The target is bacterial ribonuclease H.

Target sequence: MNEWTLYIDGSVDTKSKTGFGAYLLIDASAPTADYQNGIEVKQFDFTSSTKLELQNLLWALSQIRASGCSLTVYTDSQNLVQLPARRSALEENKFKSKKGSLLRNHELYREFFKGMDRFDCQLVMVKGHKRNSEKDTNDKIFTFVDRAARKALRAHQSERI

Starting minibinder sequence: MPPPPESLAERVAREQKARLLAGARRHAGDPELARRYLHAADEVEEILEFLEVGPNSPEESRQFAARFRDIVEELEAGQ

Modelled complex:
């Protein structure tokens, strides 16, 4: 049985609506010390903090070709961690708001649930702002993924002077 | 049957959105700043739409409420 760990984080410039998503996929059964070289980064245009979290996860999942794998996803996104519990309500309401219009991210919510059905997947909340003495290995790896996303955004912002 | 009570997160979201929209109006003479208030209000609204569908545990509500307050504080600290 393949066990994989996925770390995701993103960073958005709300003014330009440009964001960068980053992920790291690790074989949990054969960890490596050189995980920083495996971080993948992608630019997302016309996005938001909330939308990017979904887009980045779905992009990362699309890069996984394995089937029948167990996947643990580490994220600091409250929306992603809480989305599975809302599935029944969203589906029963046909992804509509209380006002009767489709939720703005309804297509991404549908794709999220397809992703959860494709993998034996669980999402785990990573708390930020821990002291270094309190950080475990997952916190340290997550910090590198977060830094990669923020660095890419800052580099992009410098190019647009 | 009456709808479930509004969660803490939903109440704080509505309060912070109203505050942000009022801020946009106060700064109507500075289009760049007014736009930042409107963007922040839209971010809060996007999350509120999510929260209005499905369950909101007390701990989840506290976390989102803190998030909404941080959005406002970060924007206004940059003034």
């Amino acid at each position: 049985m393949n066990e994989w760990t996925l770390y995701i984080d993103g960073s958005v410039d709300t003014k330009s609506k440009t964001g960068f998503g980053a992920y790291l996929l690790i074989d949990a059964s054969a960890p490596t010390a050189d995980y920083q070289n495996g971080i993948e980064v992608k630019q997302f245009d016309f996005t938001s903090s909330t939308k990017l979290e979904l887009q980045n996860l779905l992009w990362a999942l699309s890069q996984i070709r394995a089937s029948g794998c167990s996947l643990t996803v580490y994220t600091d996104s409250q929306n992603l961690v809480q989305l599975p519990a809302r599935r029944s309500a969203l589906e029963e309401n046909k992804f509509k708001s209380k006002k009767g219009s489709l939720l703005r991210n309804h297509e991404l919510y549908r794709e999220f649930f397809k992703g959860m059905d494709r993998f034996d997947c669980q999402l785990v909340m990573v708390k930020g702002h821990k002291r270094n003495s309190e950080k475990d290995t997952n916190d340290k790896i997550f910090t590198f993924v977060d830094r990669a996303a923020r660095k890419a955004l800052r580099a992009h912002q410098s190019e647009r002077i | 049957m009456p709808p479930p009570p509004e969660s803490l997160a939903e109440r704080v979201a509505r309060e912070q959105k109203a505050r942000l929209l009022a801020g946009a109006r106060r700064h109507a003479g500075d289009p760049e700043l007014a736009r930042r208030y409107l963007h922040a209000a839209d971010e809060v609204e996007e999350i509120l739409e999510f929260l209005e569908v499905g369950p909101n545990s007390p701990e989840e509500s506290r976390q989102f409420a803190a998030r909404f307050r941080d959005i406002v504080e970060e924007l206004e600290a940059g003034q």

The structures and binding effects described here may be plausible, but all are computed predictions, not measurements.

## Variant 1: positions 43 and 51

What does E43K+L51I do to the starting design, our first parent? Both residues sit in binder helix 2, where E43 grazes the target's T14 and S49, and L51 grazes its R86.

Result: The variant scores about level with the parent, which stays. K43 gains a hydrogen bond to target S49, while I51 remains peripheral. The binder's H39 loses its bond to the target's T14 backbone, so gains and losses may cancel.

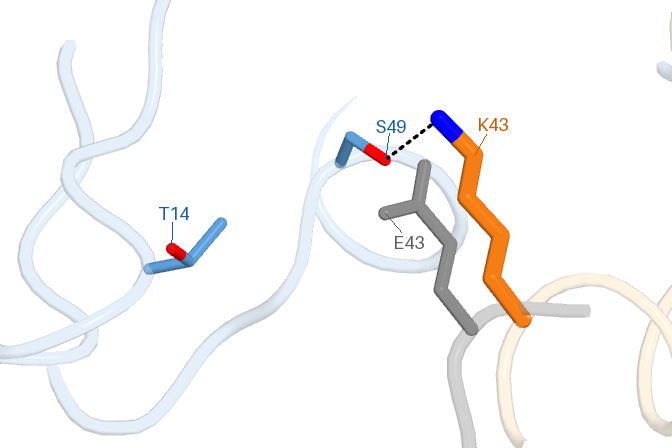
E43K near target T14 and S49, with the old side chain gray, the new one orange and target residues blue. Each close-up shows one of several predicted models, with close polar atoms joined by dashes; a bond that most other predictions lack is treated as absent in the text.

## Variant 2: positions 32 and 46

How does E32K+E46Q fare in helix 2? E32 forms a salt bridge with target K15. E46 hydrogen-bonds to the target's S48 and N105 and rests against its T50 and R104.

Result: It underperforms in silico. The K15 bridge disappears, and Q46 keeps only the R104 contact. Removing two acids beside positive target residues probably hurts, though their separate costs are unknown.

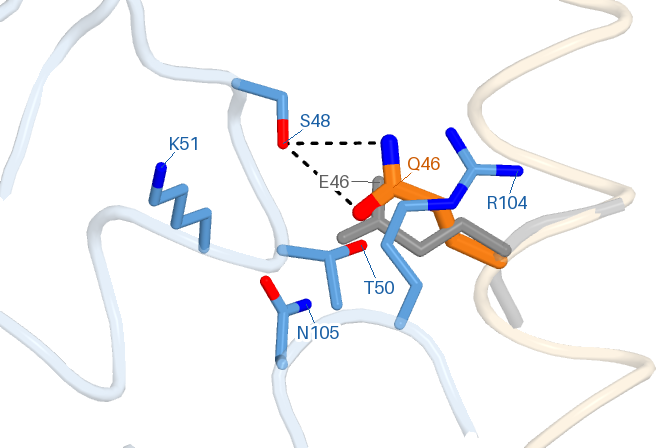
E46Q beside target S48, T50, R104 and N105.

## Variant 3: positions 46 and 50

What about E46D+F50Y? This shortens the acid that reaches target S48 and N105, and adds a hydroxyl to a helix 2 ring lying against target N79, Q82, L83, R86 and Y109.

Result: The pair scores below the parent. Y50 hydrogen-bonds to the target's R86 and N79 backbone. D46 bridges to target R104 but loses both original hydrogen bonds, perhaps for lack of reach, and the binder's E49 loses its own R104 bridge.

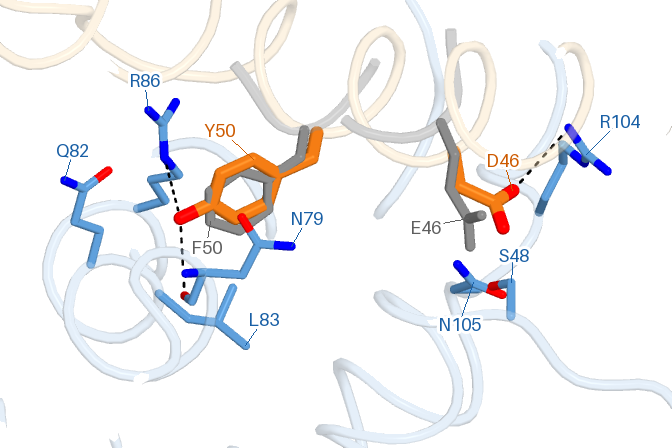
F50Y and E46D with target S48, N79, R86, R104 and N105.

## Variant 4: positions 50 and 63

What follows from F50D+Q63L? F50 covers the patch around target L83 and Y109, while Q63, in helix 3, only brushes target Q78 and Q82.

Result: The variant scores far below the parent. D50 retains just target Y109, now with a hydrogen bond, and L63 barely reaches Q78. Binder V53 and P55 lose their backbone bonds to target R86. A charge on this partly hydrophobic patch may be costly and unsettle the neighboring loop.

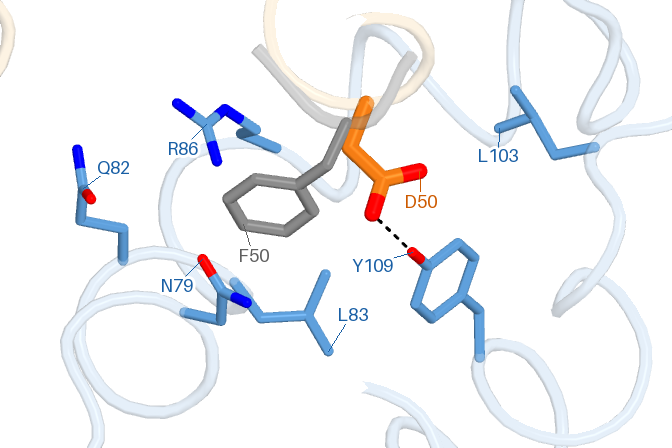
F50D among target N79, L83, R86 and Y109.

## Variant 5: positions 60 and 67

How does helix 3 respond to E60V+R67Q? E60 leans on target Q82, and R67 lightly touches target S49 and Q78.

Result: This variant outperforms in silico and becomes the parent. V60 still meets target Q82, Q67 skims Q78 and N79, and the binder's Q63 now packs against Q78. Neutral side chains may sit more easily on these uncharged amides, but the small contact changes offer no firm explanation.

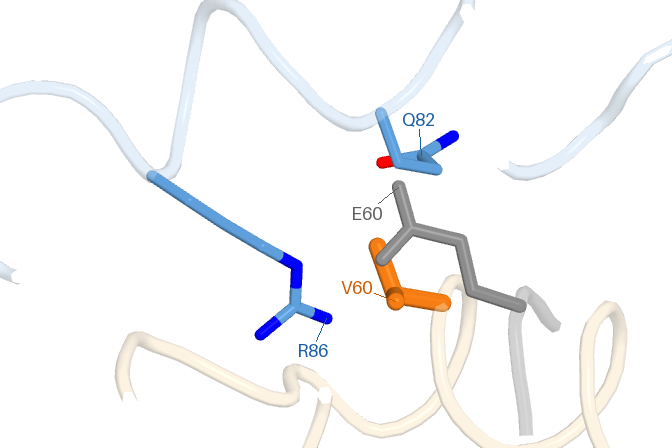
E60V near target Q82 and R86.

## Variant 6: positions 53 and 63

What happens with V53D+Q63H? V53, in the loop after helix 2, contacts target A89 and L90 and bonds through its backbone to R86. Q63 lies against target Q78 and hydrogen-bonds to Q82.

Result: It underperforms badly in silico, and no reliable bound arrangement emerges. Placing aspartate against hydrophobic side chains is a plausible cause, though the histidine may contribute.

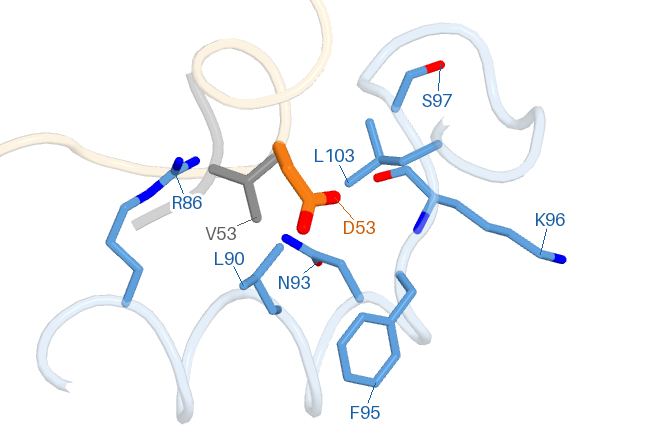
V53D near target R86, L90 and L103.

## Variant 7: positions 43 and 51

Does E43F+L51D change much? In the parent, E43 just skirts target S49 and T50, and L51 hardly meets target R86.

Result: The variant falls far below the parent, and the model cannot place it with confidence. Such light contacts do not explain the drop. Aspartate might disturb the end of helix 2, or phenylalanine might crowd the target.

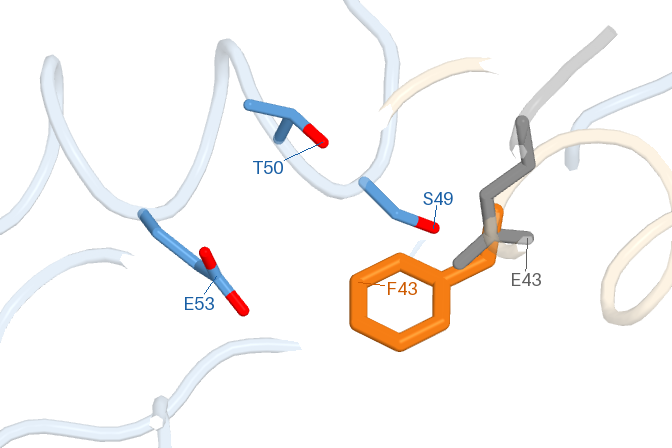
E43F beside target S49, T50 and E53.

## Variant 8: positions 42 and 64

What does D42F+F64A do? D42, in helix 2, forms a salt bridge with target R104. F64, in helix 3, lies across target Q78, N79 and Q82.

Result: The pair scores far below the parent. F42 finds no lasting partner, and A64 only grazes target Q78. New contacts elsewhere apparently cannot replace both a charge pair and a broad aromatic surface.

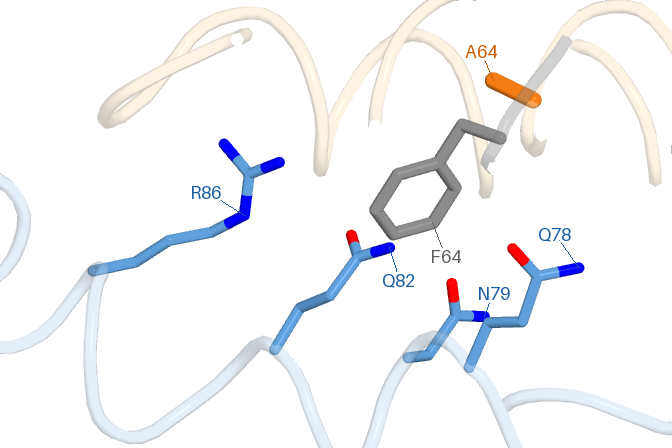
F64A facing target Q78, N79 and Q82.

## Variant 9: positions 50 and 55

Where does F50Q+P55E land? F50 currently touches target L83, R86 and Y109. The loop residue P55 rests on target R86 and bonds to it through the backbone.

Result: It scores roughly even with the parent, which is kept. Q50 packs only against target R86, and E55 barely reaches it. The contacts do not explain this tolerance, but it suggests that position 50 can do without a ring.

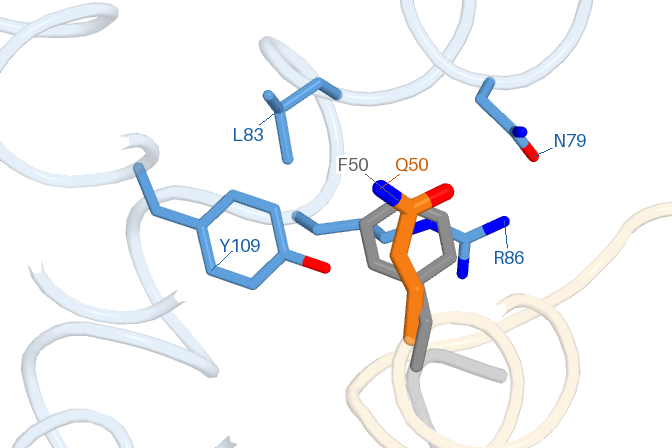
F50Q among target N79, L83, R86 and Y109.

## Variant 10: positions 53 and 56

How does the loop take V53A+N56D? V53 spans target A89 and L90, and both V53 and N56 hydrogen-bond to target R86.

Result: The variant underperforms in silico. D56 gains a salt bridge to target R86, and the backbone bond shifts from binder position 53 to G54. A53 keeps target L90 but loses A89, so reduced hydrophobic coverage may outweigh the new charge pair.

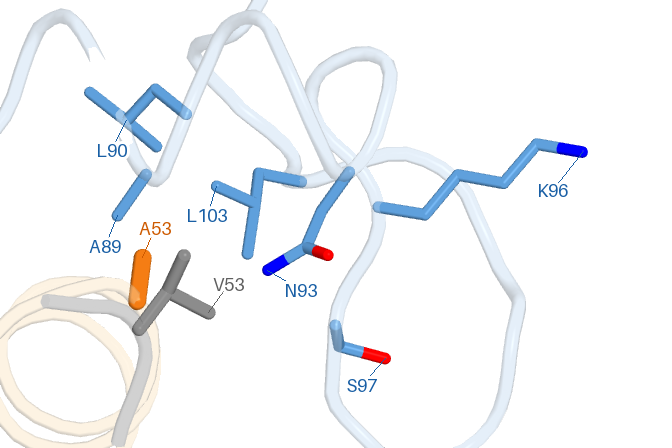
V53A near target A89, L90 and L103.

## Variant 11: positions 35 and 53

What comes of R35T+V53H? R35, in helix 2, lies against target K15, while V53 occupies the spot beside target A89 and L90.

Result: This pair scores below the parent. T35 makes no consistent target contact. H53 retains valine's contacts, adds target N93 and L103, and bonds to the K96 backbone. Its polar ring may suit the site less well despite the extra reach, or the cost may lie in losing R35.

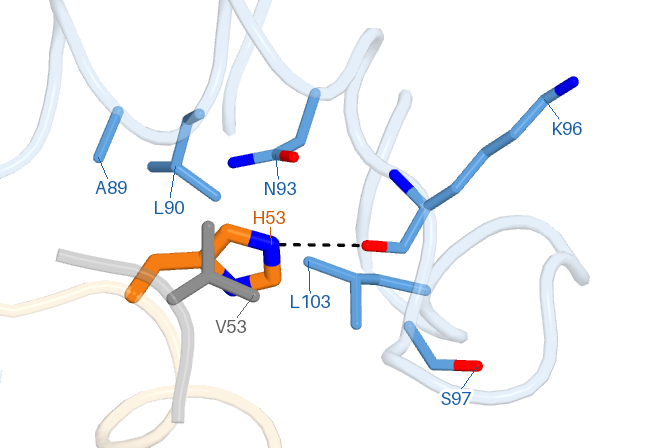
H53, from V53H, among target A89, L90, N93, K96 and L103.

## Variant 12: positions 63 and 64

What is the effect of Q63R+F64Y in helix 3? Q63 contacts target Q78 and Q82, and F64 covers both along with N79.

Result: The variant scores above the parent and replaces it. Y64 still packs on target Q78 and Q82, and adds hydrogen bonds to N79 and to the backbone of Q78 and N79. R63 makes a backbone hydrogen bond with target Q78, and binder Q67 bonds to that residue too. Tyrosine likely suits this polar surface by combining a ring with a hydroxyl, though neither edit is tested alone.

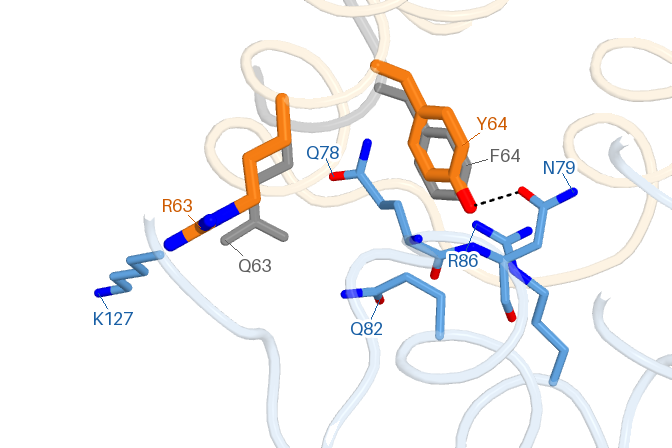
F64Y and Q63R near target Q78, N79 and Q82.

## Variant 13: positions 46 and 63

What does E46I+R63I bring? E46 hydrogen-bonds to target S48 and N105, touches T50 and bridges to R104. R63 has its backbone bond with target Q78.

Result: The two designs score about the same, so the parent stands. I46 packs against target R104, and I63 against Q78. Binder E43 picks up hydrogen bonds to target S48 and the T50 backbone, possibly compensating. Evidently E46's polar network is replaceable in this setting.

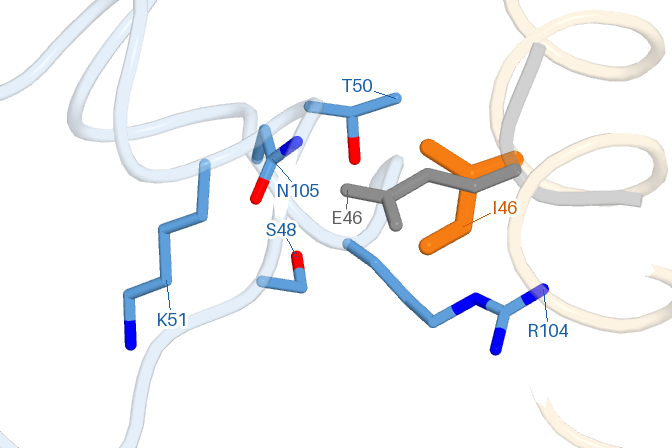
E46I beside target S48, T50, R104 and N105.

## Variant 14: positions 45 and 64

How does E45V+Y64M compare? E45, in helix 2, only brushes target R104, whereas Y64 packs and hydrogen-bonds around target Q78, N79 and Q82.

Result: It underperforms by a wide margin in silico. V45 stays marginal, M64 keeps only packing with target Q78, and binder E49 loses its bridge to target R104. As with alanine, removing the ring at 64 is the likelier cause, although valine also favors helices less than glutamate does.

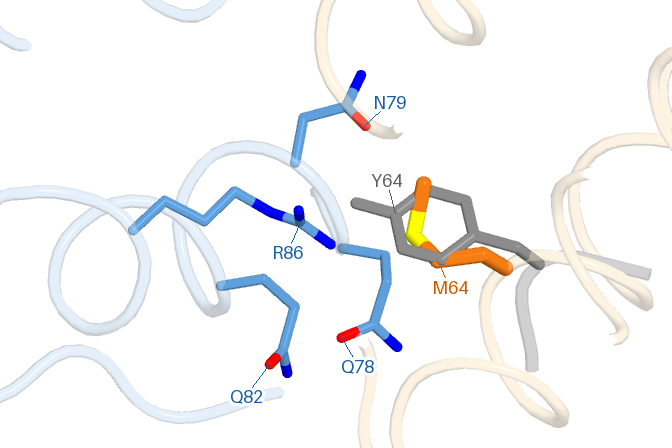
Y64M facing target Q78, N79 and Q82.

## Variant 15: positions 39 and 50

What about H39W+F50V in helix 2? H39 rests on target T14, and F50 touches target N79, Q82, L83, R86 and Y109.

Result: The variant outperforms in silico and is carried forward. W39 packs against target K15, while V50 touches Y109 and makes a backbone bond with R86. Binder E49 trades its salt bridge to target R104 for a bond to that residue's backbone. Tryptophan's broad face may suit lysine's long side chain, with valine sufficient at 50, but the credit cannot be divided.

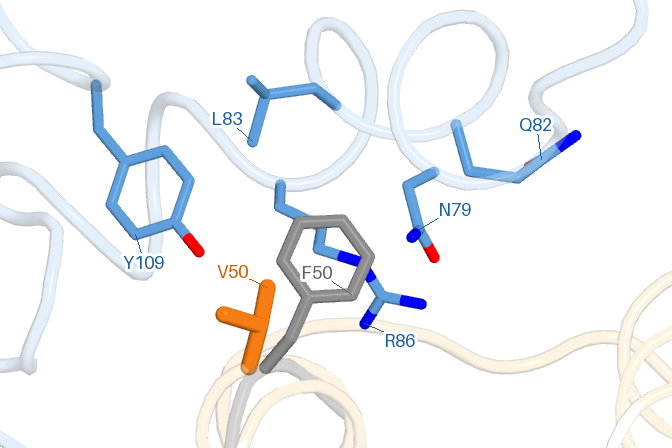
F50V among target N79, L83, R86 and Y109.

## Variant 16: positions 43 and 49

What does E43D+E49L do to helix 2? E43 scarcely touches target S49, and E49 hydrogen-bonds to the target's R104 backbone.

Result: The pair scores below the parent. D43 bonds to target T50, but L49 cannot make glutamate's hydrogen bond and only grazes target S97 and L103. Binder W39 shifts from target K15 to S48, and binder V53 loses its bond to target R86. Together these losses probably outweigh the gain.

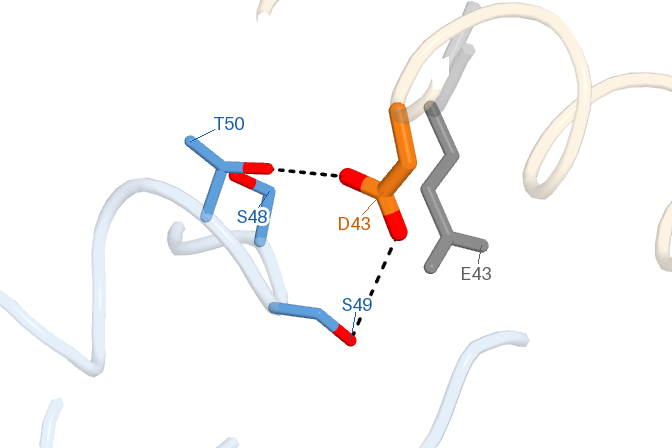
E43D near target S48, S49 and T50.

## What this target wants

The best design is variant 15, which carries H39W+F50V+E60V+Q63R+F64Y+R67Q. It scores far above the start, with a confidently predicted interface.

Final sequence: MPPPPESLAERVAREQKARLLAGARRHAGDPELARRYLWAADEVEEILEVLEVGPNSPEVSRRYAAQFRDIVEELEAGQ

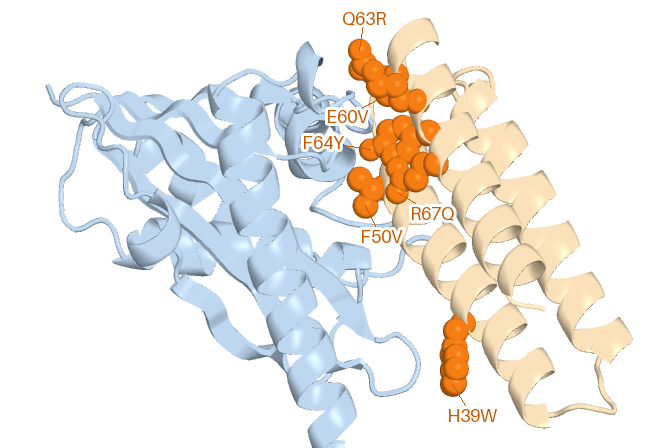
The final complex, with the target pale blue, the binder pale orange and side chains that differ from the start as orange spheres.

Every variant pairs two edits, so lessons about single positions are inferences. The predictions most consistently favor an aromatic at binder position 64, ideally tyrosine, against target Q78 and N79. They also favor valine at 53 against target A89 and L90, in a loop that hydrogen-bonds to target R86. Variants with smaller, charged or bulkier polar residues at 53 all score lower.

Along helix 2, the predictions favor keeping binder E32, D42 and E49 facing the target's positive K15 and R104. Glutamate fits at 46, although isoleucine is tolerated in one pairing. Position 50 needs no ring, and valine there works alongside tryptophan at 39. In helix 3, V60 and Q67 suit the target's Q82 and Q78, while 63 accepts arginine or isoleucine.

The changes to avoid, on these predictions, are aspartate at 50 or 53, the E43F+L51D combination and loss of the ring at 64.